# Stepwise mutation of a minibinder against a DUF4258 domain-containing protein from *Lentzea*

## Starting design

The target was a DUF4258 domain-containing protein from *Lentzea*. Every structure and outcome below was computed, not measured: they are in silico predictions resting on a model's own scoring of the interface, and whether any of these designs binds in reality is unknown.

Target sequence: MDHLHRIEYRRRKPSGALDLELVEEVVDHGWYIRKGEEWRRHYTLECAHDFLSRTETKAGTFAVSVWRDGVRVCTVAMEWSPTKG

Starting binder, 71 residues: DFLRRARALFPAPRRPPGLDDAVVDRIIRLIAAGDSAAALRLFRQRARGGKASSVDVYNFRQYVREIRRLQ

Co-folded model of the target and the binder:
């Protein structure tokens, strides 16, 4: 039914350190999540692109982690750059 | 019945707050007309009073894909 999601965005610094920069906490009402072997990675990346765009986050390399009801669902590495428009 | 089947993919208990049946019908018609951008814009305007989360948007994009498969 309802599920608590926590999405943590850690920026990779030149030193190689991962610093927590942004957090999104939301309630998912279980609307529609397509299952499959890659759904967790696709979900994580799509959420990341939407949130990083909305928050106008500067370009960088991120490790993005999703917890669902306190259990880690996925961690992906991604390159982020804002779209010039 | 396309509209009935499309609504069944998005039952009321799974909707973010702010999406009554009339709004959902408008969204479905926009998707069916090929205007997914307008459908997403309307969704963002109404879902949670304009505060749709990245999770809400992900779920909505999956719904758009399923609606197109019904056509």
């Amino acid at each position: 039914m309802d599920h608590l999601h926590r999405i943590e965005y850690r920026r990779r610094k030149p030193s190689g350190a991962l610093d927590l920069e942004l957090v999104e906490e939301v309630v998912d009402h279980g609307w529609y999540i397509r299952k499959g072997e890659e759904w967790r990675r696709h979900y994580t990346l799509e959420c990341a692109h939407d949130f990083l765009s909305r928050t106008e986050t500067k370009a960088g390399t991120f490790a993005v982690s999703v917890w669902r009801d306190g259990v880690r669902v996925c961690t992906v590495a991604m390159e982020w750059s804002p779209t010039k428009g | 019945d396309f509209l009935r089947r499309a609504r069944a993919l998005f039952p009321a208990p799974r909707r973010p707050p702010g999406l009554d049946d009339a709004v959902v019908d408008r969204i479905i018609r926009l998707i069916a007309a090929g205007d997914s951008a307008a459908a997403l814009r309307l969704f963002r305007q109404r879902a949670r009073g304009g505060k749709a989360s990245s999770v809400d948007v992900y779920n909505f994009r999956q719904y758009v894909r399923e609606i197109r498969r019904l056509q």

The binder sat against a target surface formed by two helices (W39 to R54), neighboring strands (including V26 and D28) and the loop from H29 to I33. Its last helix supplied most of the contacts. At the start of that helix, S54 hydrogen-bonded to target E24 and packed on C47 and D50, while V55 packed on H5, V26, D28 and Y43. Further along, Y58 packed on Y43 and E46, and N59 hydrogen-bonded to D28. Target W31 was the busiest loop residue, touched by binder F10, R14, F43, N59, F60 and Y63. At the edges, binder R44 formed a salt bridge with target D50, and R48 hydrogen-bonded to the backbone of V27.

Each step below was tested on the baseline, meaning the best design up to that point.

## 1. N59V

Given N59V, the model would expect diminished binding, so the baseline was unchanged. N59, in the last helix, had hydrogen-bonded to target D28 and packed on W31. The model did not place the valine variant with confidence, so its new contacts could not be read. A likely reason is that valine's side chain cannot hydrogen-bond to D28 and is too small to offer W31 much surface.

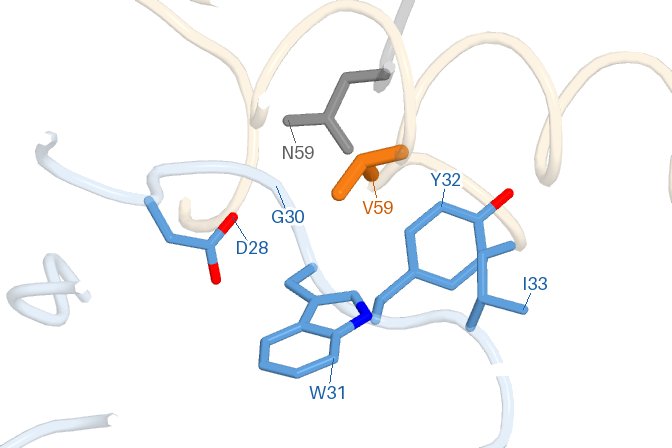
N59V, with the old side chain in gray, the new one in orange and target residues D28, G30, W31, Y32 and I33 in blue. Throughout, dashed lines are the polar contacts of just the one model drawn; the text goes by what most predictions agree on, which may be fewer bonds.

## 2. F10Y/N59F/Y63W

A quick pass on F10Y/N59F/Y63W suggested that the three mutations together help binding, and the triple variant became the baseline. F59 lost the hydrogen bond to target D28 but still packed on W31, now with an aromatic ring. Y10 and W63 had no steady target contact, although F10 and Y63 had both packed on W31. Around them, P13 gained a backbone hydrogen bond to W31, V55 moved from D28 onto W31, and Y58 reached W39. R14 lost its bond to the backbone of G30, and F60 lost W31. Aromatic packing by F59 may have contributed, but the step did not separate the three mutations.

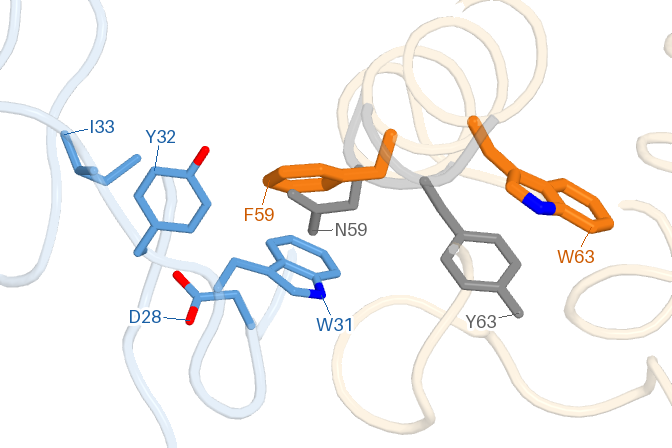
N59F and Y63W, shown with target residues D28, W31, Y32 and I33.

## 3. R14N/R61D/R65Y

For the R14N/R61D/R65Y variant, predicted binding was far weaker than the baseline's, and the mutations were dropped. In the baseline, R65 formed a salt bridge with target E46, R61 lay at the edge of the same residue, and R14 made only slight contact with W31. The variant had no reliable modelled pose. The charge change near E46 probably hurt: tyrosine cannot replace the salt bridge, and D61 brings a second negative charge. The share due to each mutation remained unknown.

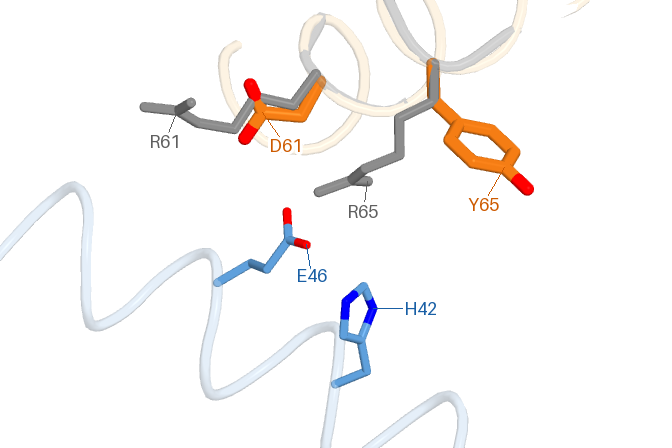
R65Y and R61D, laid onto the earlier design's pose, with target residues H42 and E46.

## 4. R14K/S53V/S54E

The predicted affinity of the R14K/S53V/S54E variant, set against the baseline, came out far behind, and the baseline stood. S54 had been bonded to target E24 through both its backbone and its side chain, and had packed on C47 and D50. S53 had packed on V26, and R14 had only grazed W31. No trustworthy placement emerged for the variant. One plausible cause is that E54 puts a negative charge beside two acidic target residues, E24 and D50, though the other two mutations may also have contributed.

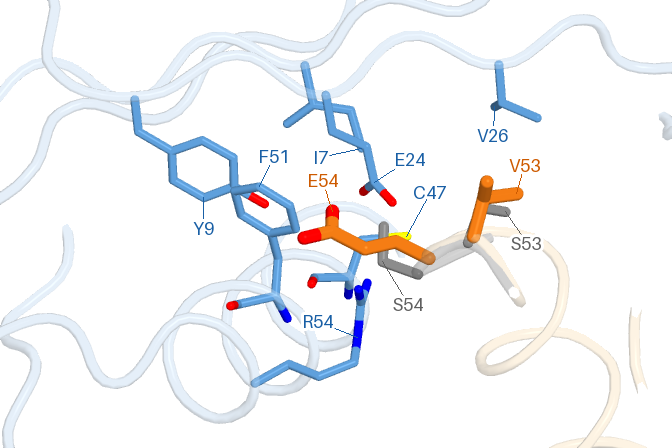
S54E and S53V, laid onto the earlier design's pose, with target residues including E24, V26, C47 and R54.

## 5. A52E

Seemingly, the A52E variant's predicted affinity for the target was much lower than the baseline's, so A52 was kept. This loop residue, just before the last helix, made only marginal contact with target R54. The model gave no dependable pose for E52. The contacts do not explain the result; a negative charge near R54 might even have been expected to help.

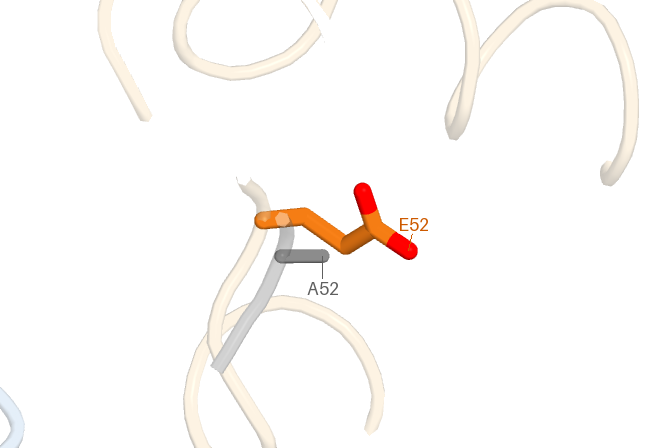
A52E, with no target residue close enough to be drawn.

## 6. V55D

The short version for V55D: likely much worse binding, and the baseline stayed as it was. V55 had packed on target V26, W31 and Y43, and the aspartate variant could not be positioned with confidence. A negative charge is probably a poor match for this largely nonpolar patch, particularly with the acidic D28 close by.

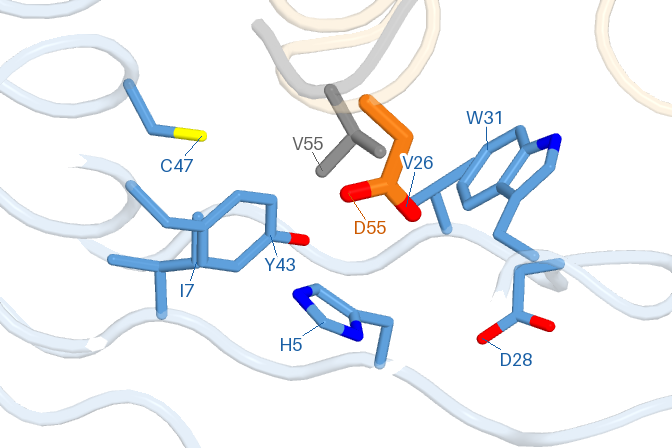
V55D, laid onto the earlier design's pose, with target residues including V26, D28, W31 and Y43.

## 7. S54V

Given S54V, the model would expect severely diminished binding, and S54 was retained. Here the mutation stood alone, at the residue that bonded to target E24 and packed on C47 and D50. The variant's pose was too uncertain to read. Valine has no hydroxyl, so the side chain's hydrogen bond to E24 could not be kept, which probably accounts for part of the loss.

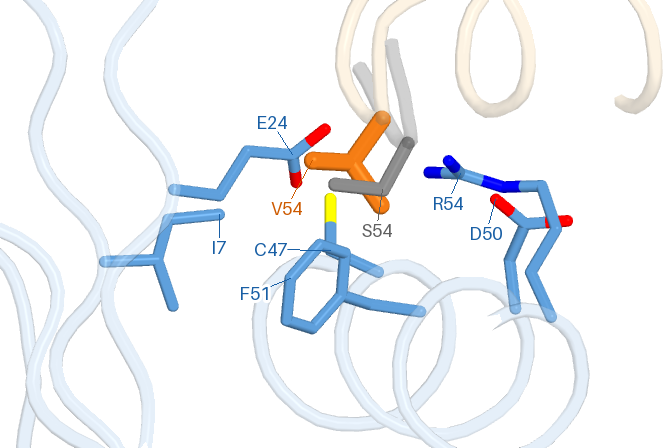
S54V, laid onto the earlier design's pose, with target residues including E24, C47, D50 and R54.

## 8. S53T/R61Q/Q62S

A quick pass on S53T/R61Q/Q62S suggested that the set hurts binding badly, and it was not carried forward. S53 had packed on target V26, R61 had lightly touched E46, and Q62 had no steady contact. The variant again lacked a confident placement. These modest contacts do not explain so large a predicted drop, nor do they show which mutation mattered most.

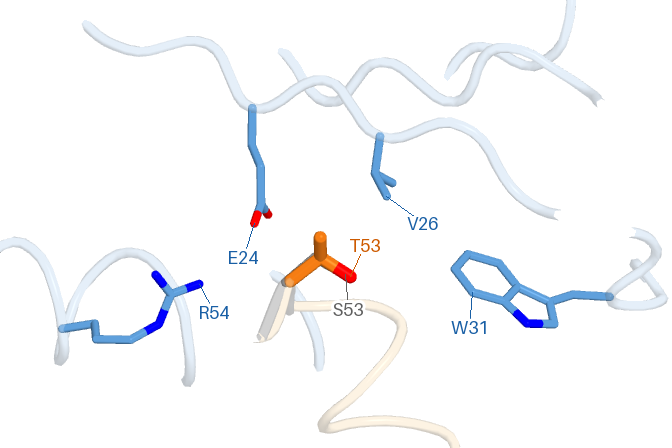
S53T, laid onto the earlier design's pose, with target residues E24, V26, W31 and R54.

## 9. V55Q

For the V55Q variant, binding was predicted to be stronger than the baseline's, and Q55 was carried forward. Glutamine kept the packing on target V26 and Y43, regained D28, and added hydrogen bonds to D28 and Y43; the packing on W31 was lost. Nearby, S54 gained hydrogen bonds to D50 and to the backbone of C47, while P13 exchanged its backbone bond to W31 for packing on H29. An uncharged polar side chain probably suits this spot because it can bond to D28 without adding a negative charge.

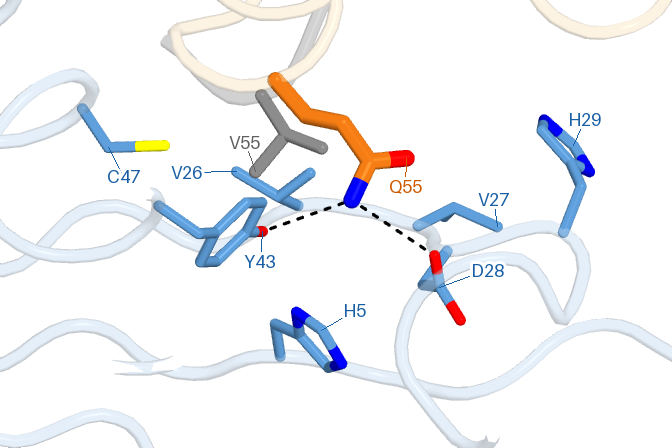
V55Q, with target residues including V26, D28, H29 and Y43.

## 10. W63Y

The predicted affinity of the W63Y variant, set against the baseline, came out far behind, so W63 remained. Neither tryptophan nor tyrosine had a steady target contact here. The visible change was at S54, which lost hydrogen bonds to target D50, R54 and the backbone of C47. How position 63 would cause that is unclear, and the contacts do not settle why the tyrosine fared so poorly.

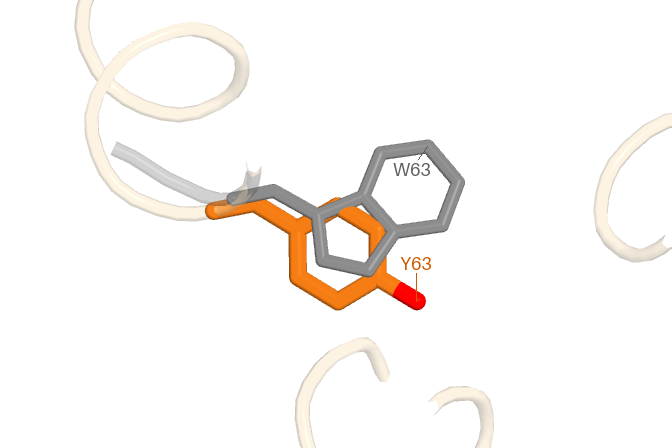
W63Y, with no target residue close enough to be drawn.

## 11. Q55N/F59Y

Seemingly, the Q55N/F59Y variant's predicted affinity for the target was higher than the baseline's, and both mutations entered the new baseline. The shorter N55 kept the hydrogen bonds to target D28 and Y43 and the packing on V26 and D28, losing only the packing on Y43. Y59 gave up W31, packed on G30 and I33, and hydrogen-bonded to D28. Tyrosine's pairing of an aromatic ring with a hydroxyl may have helped, but the two mutations were not tested apart. S54 lost the same three hydrogen bonds as in the previous step, so their loss alone does not predict a worse design.

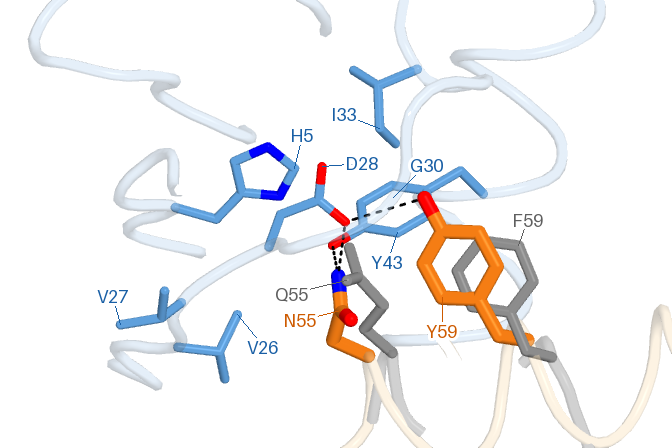
Q55N and F59Y, with target residues including D28, G30, I33 and Y43.

## 12. A52D/N55V/V57R

The short version for A52D/N55V/V57R: likely much worse binding, with the baseline left in place. V55 packed on target H5 and V26 but lost the hydrogen bonds to D28 and Y43. R57 packed on R54, a residue of like charge, where V57 had packed on D50. D52 only skimmed E24 and R54. Elsewhere, the R44 salt bridge with D50 and the Y59 hydrogen bond to D28 disappeared, despite new packing on W31 by Y10 and F43. Repulsion between R57 and R54 is a plausible contributor, but the mutations cannot be ranked.

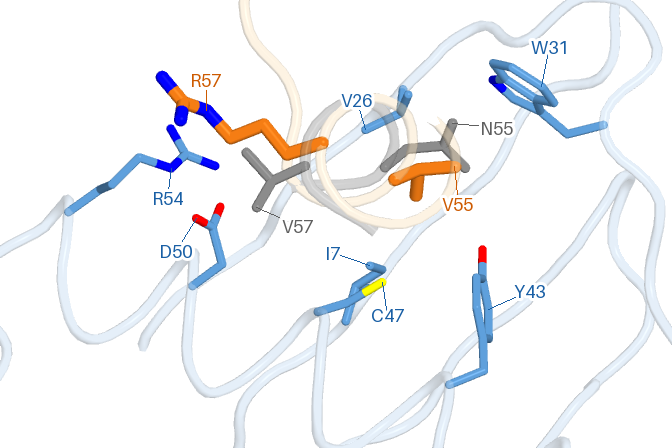
N55V and V57R, with target residues including V26, Y43, D50 and R54.

## 13. R14G/Y58W

Given R14G/Y58W, the model would expect diminished binding, and the baseline was kept. G14 lost the packing that R14 had made on target Y32. W58 still packed on Y43 and E46 and added W39, but lost Y58's hydrogen bond to W39. P13 also came away from H29. Glycine has no side chain to cover Y32, which may explain part of the decline; the contribution of W58 was not isolated.

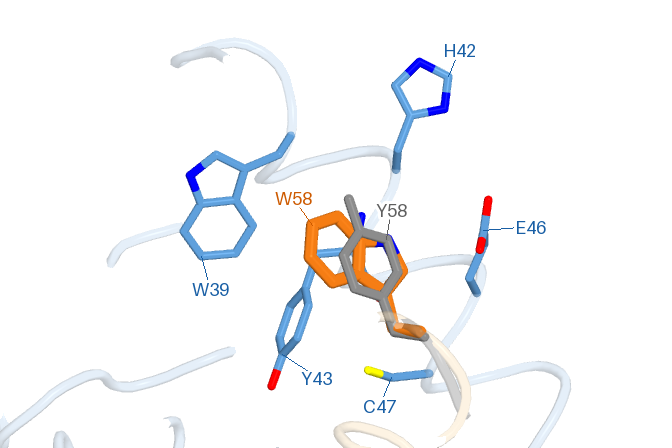
Y58W, with target residues W39, H42, Y43, E46 and C47.

## 14. N55V

A quick pass on N55V suggested that it hurts binding, so N55 stayed. Tested alone, valine kept the packing on target V26 and D28 but lost the hydrogen bonds to D28 and Y43. Y59 gained packing on D28, which did not make up the difference. The likely reason is that valine's nonpolar side chain cannot form those bonds.

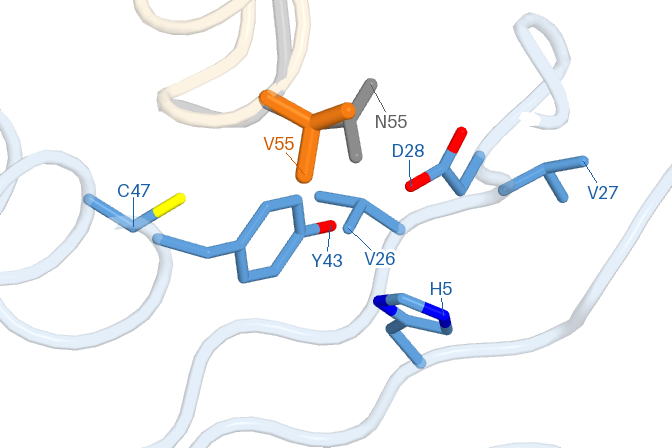
N55V, with target residues including V26, D28 and Y43.

## 15. P11K/S53N/S54A

For the P11K/S53N/S54A variant, binding was predicted to be far weaker than the baseline's, and none of the three was adopted. P11 had no steady contact, S53 had packed on target V26, and S54 had bonded to E24 and packed on C47 and D50. The variant's pose was not reliable. Alanine lacks the hydroxyl needed for the side chain's bond to E24, a probable factor, though the mutations came together.

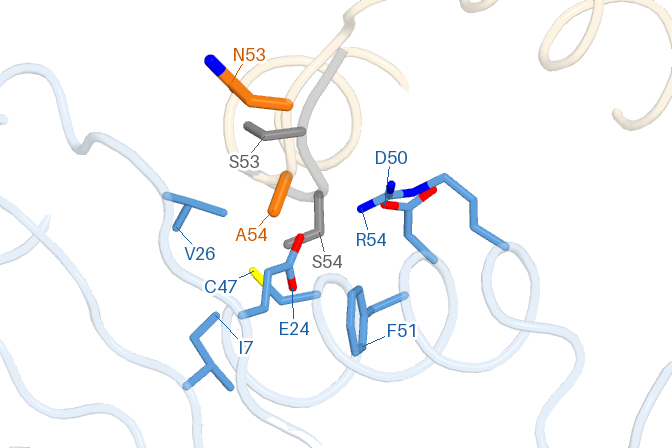
S54A and S53N, with target residues including E24, V26, C47 and D50.

## 16. A47S/A52P

The predicted affinity of the A47S/A52P variant, set against the baseline, came out about even, and the baseline was retained. Position 47 had no steady target contact with either residue, and position 52 touched target R54 only slightly before and after. With the contacts essentially unchanged, a neutral result is unsurprising.

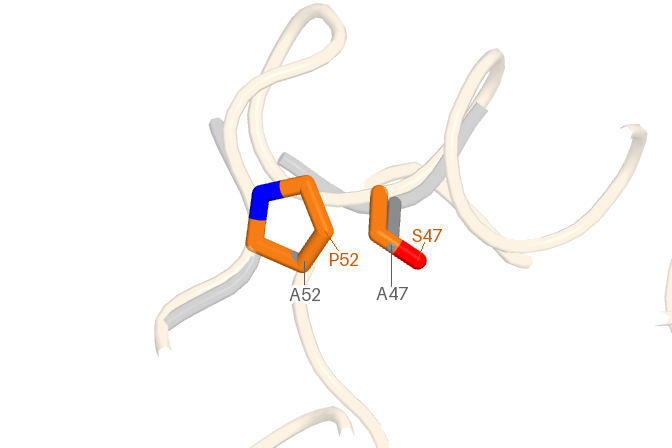
A52P and A47S, with no target residue close enough to be drawn.

## Final design

The best design overall was the one reached with Q55N/F59Y. It differed from the starting binder by F10Y, V55N, N59Y and Y63W, and was predicted to bind far better, with a confidently modelled interface.

Final binder: DFLRRARALYPAPRRPPGLDDAVVDRIIRLIAAGDSAAALRLFRQRARGGKASSNDVYYFRQWVREIRRLQ

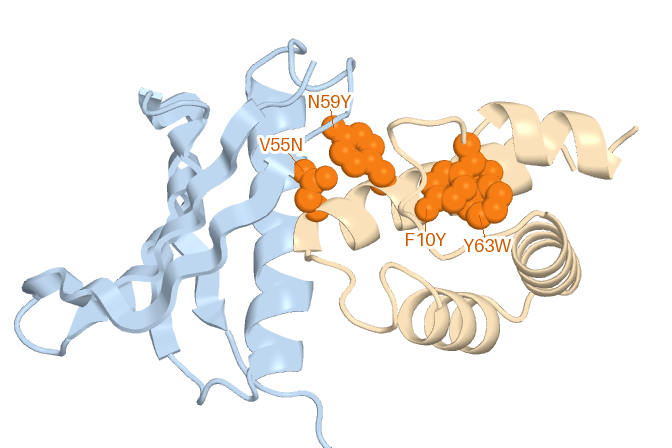
The whole final complex, with the target in pale blue, the binder in pale orange and the side chains that differ from the start as orange spheres.

## What this target favors in a binder

The predictions favor a last helix that begins with a small hydroxyl residue. S54 bonds to target E24 and packs on C47 and D50; valine alone was far worse there, and glutamate and alanine fared no better within larger sets. At position 55, facing V26, D28 and Y43, they favor an uncharged polar side chain: glutamine improved on valine, asparagine also beat valine, and aspartate was strongly disfavored.

Position 59 appears to want an aromatic residue, ideally one that can also bond to D28. Valine was worse than asparagine, while phenylalanine and tyrosine appeared only in improved combinations. W63 is worth keeping, though its contacts do not say why.

Support is more tentative elsewhere. R65 pairs with target E46, Y58 bonds to W39, R14 covers Y32, S53 packs on V26 and V57 packs on D50, but changes at these positions were tested only in groups, all of them worse. The predictions advise against glutamate at position 52, and suggest caution about adding negative charge near E24, D28, E46 and D50 or positive charge near R54.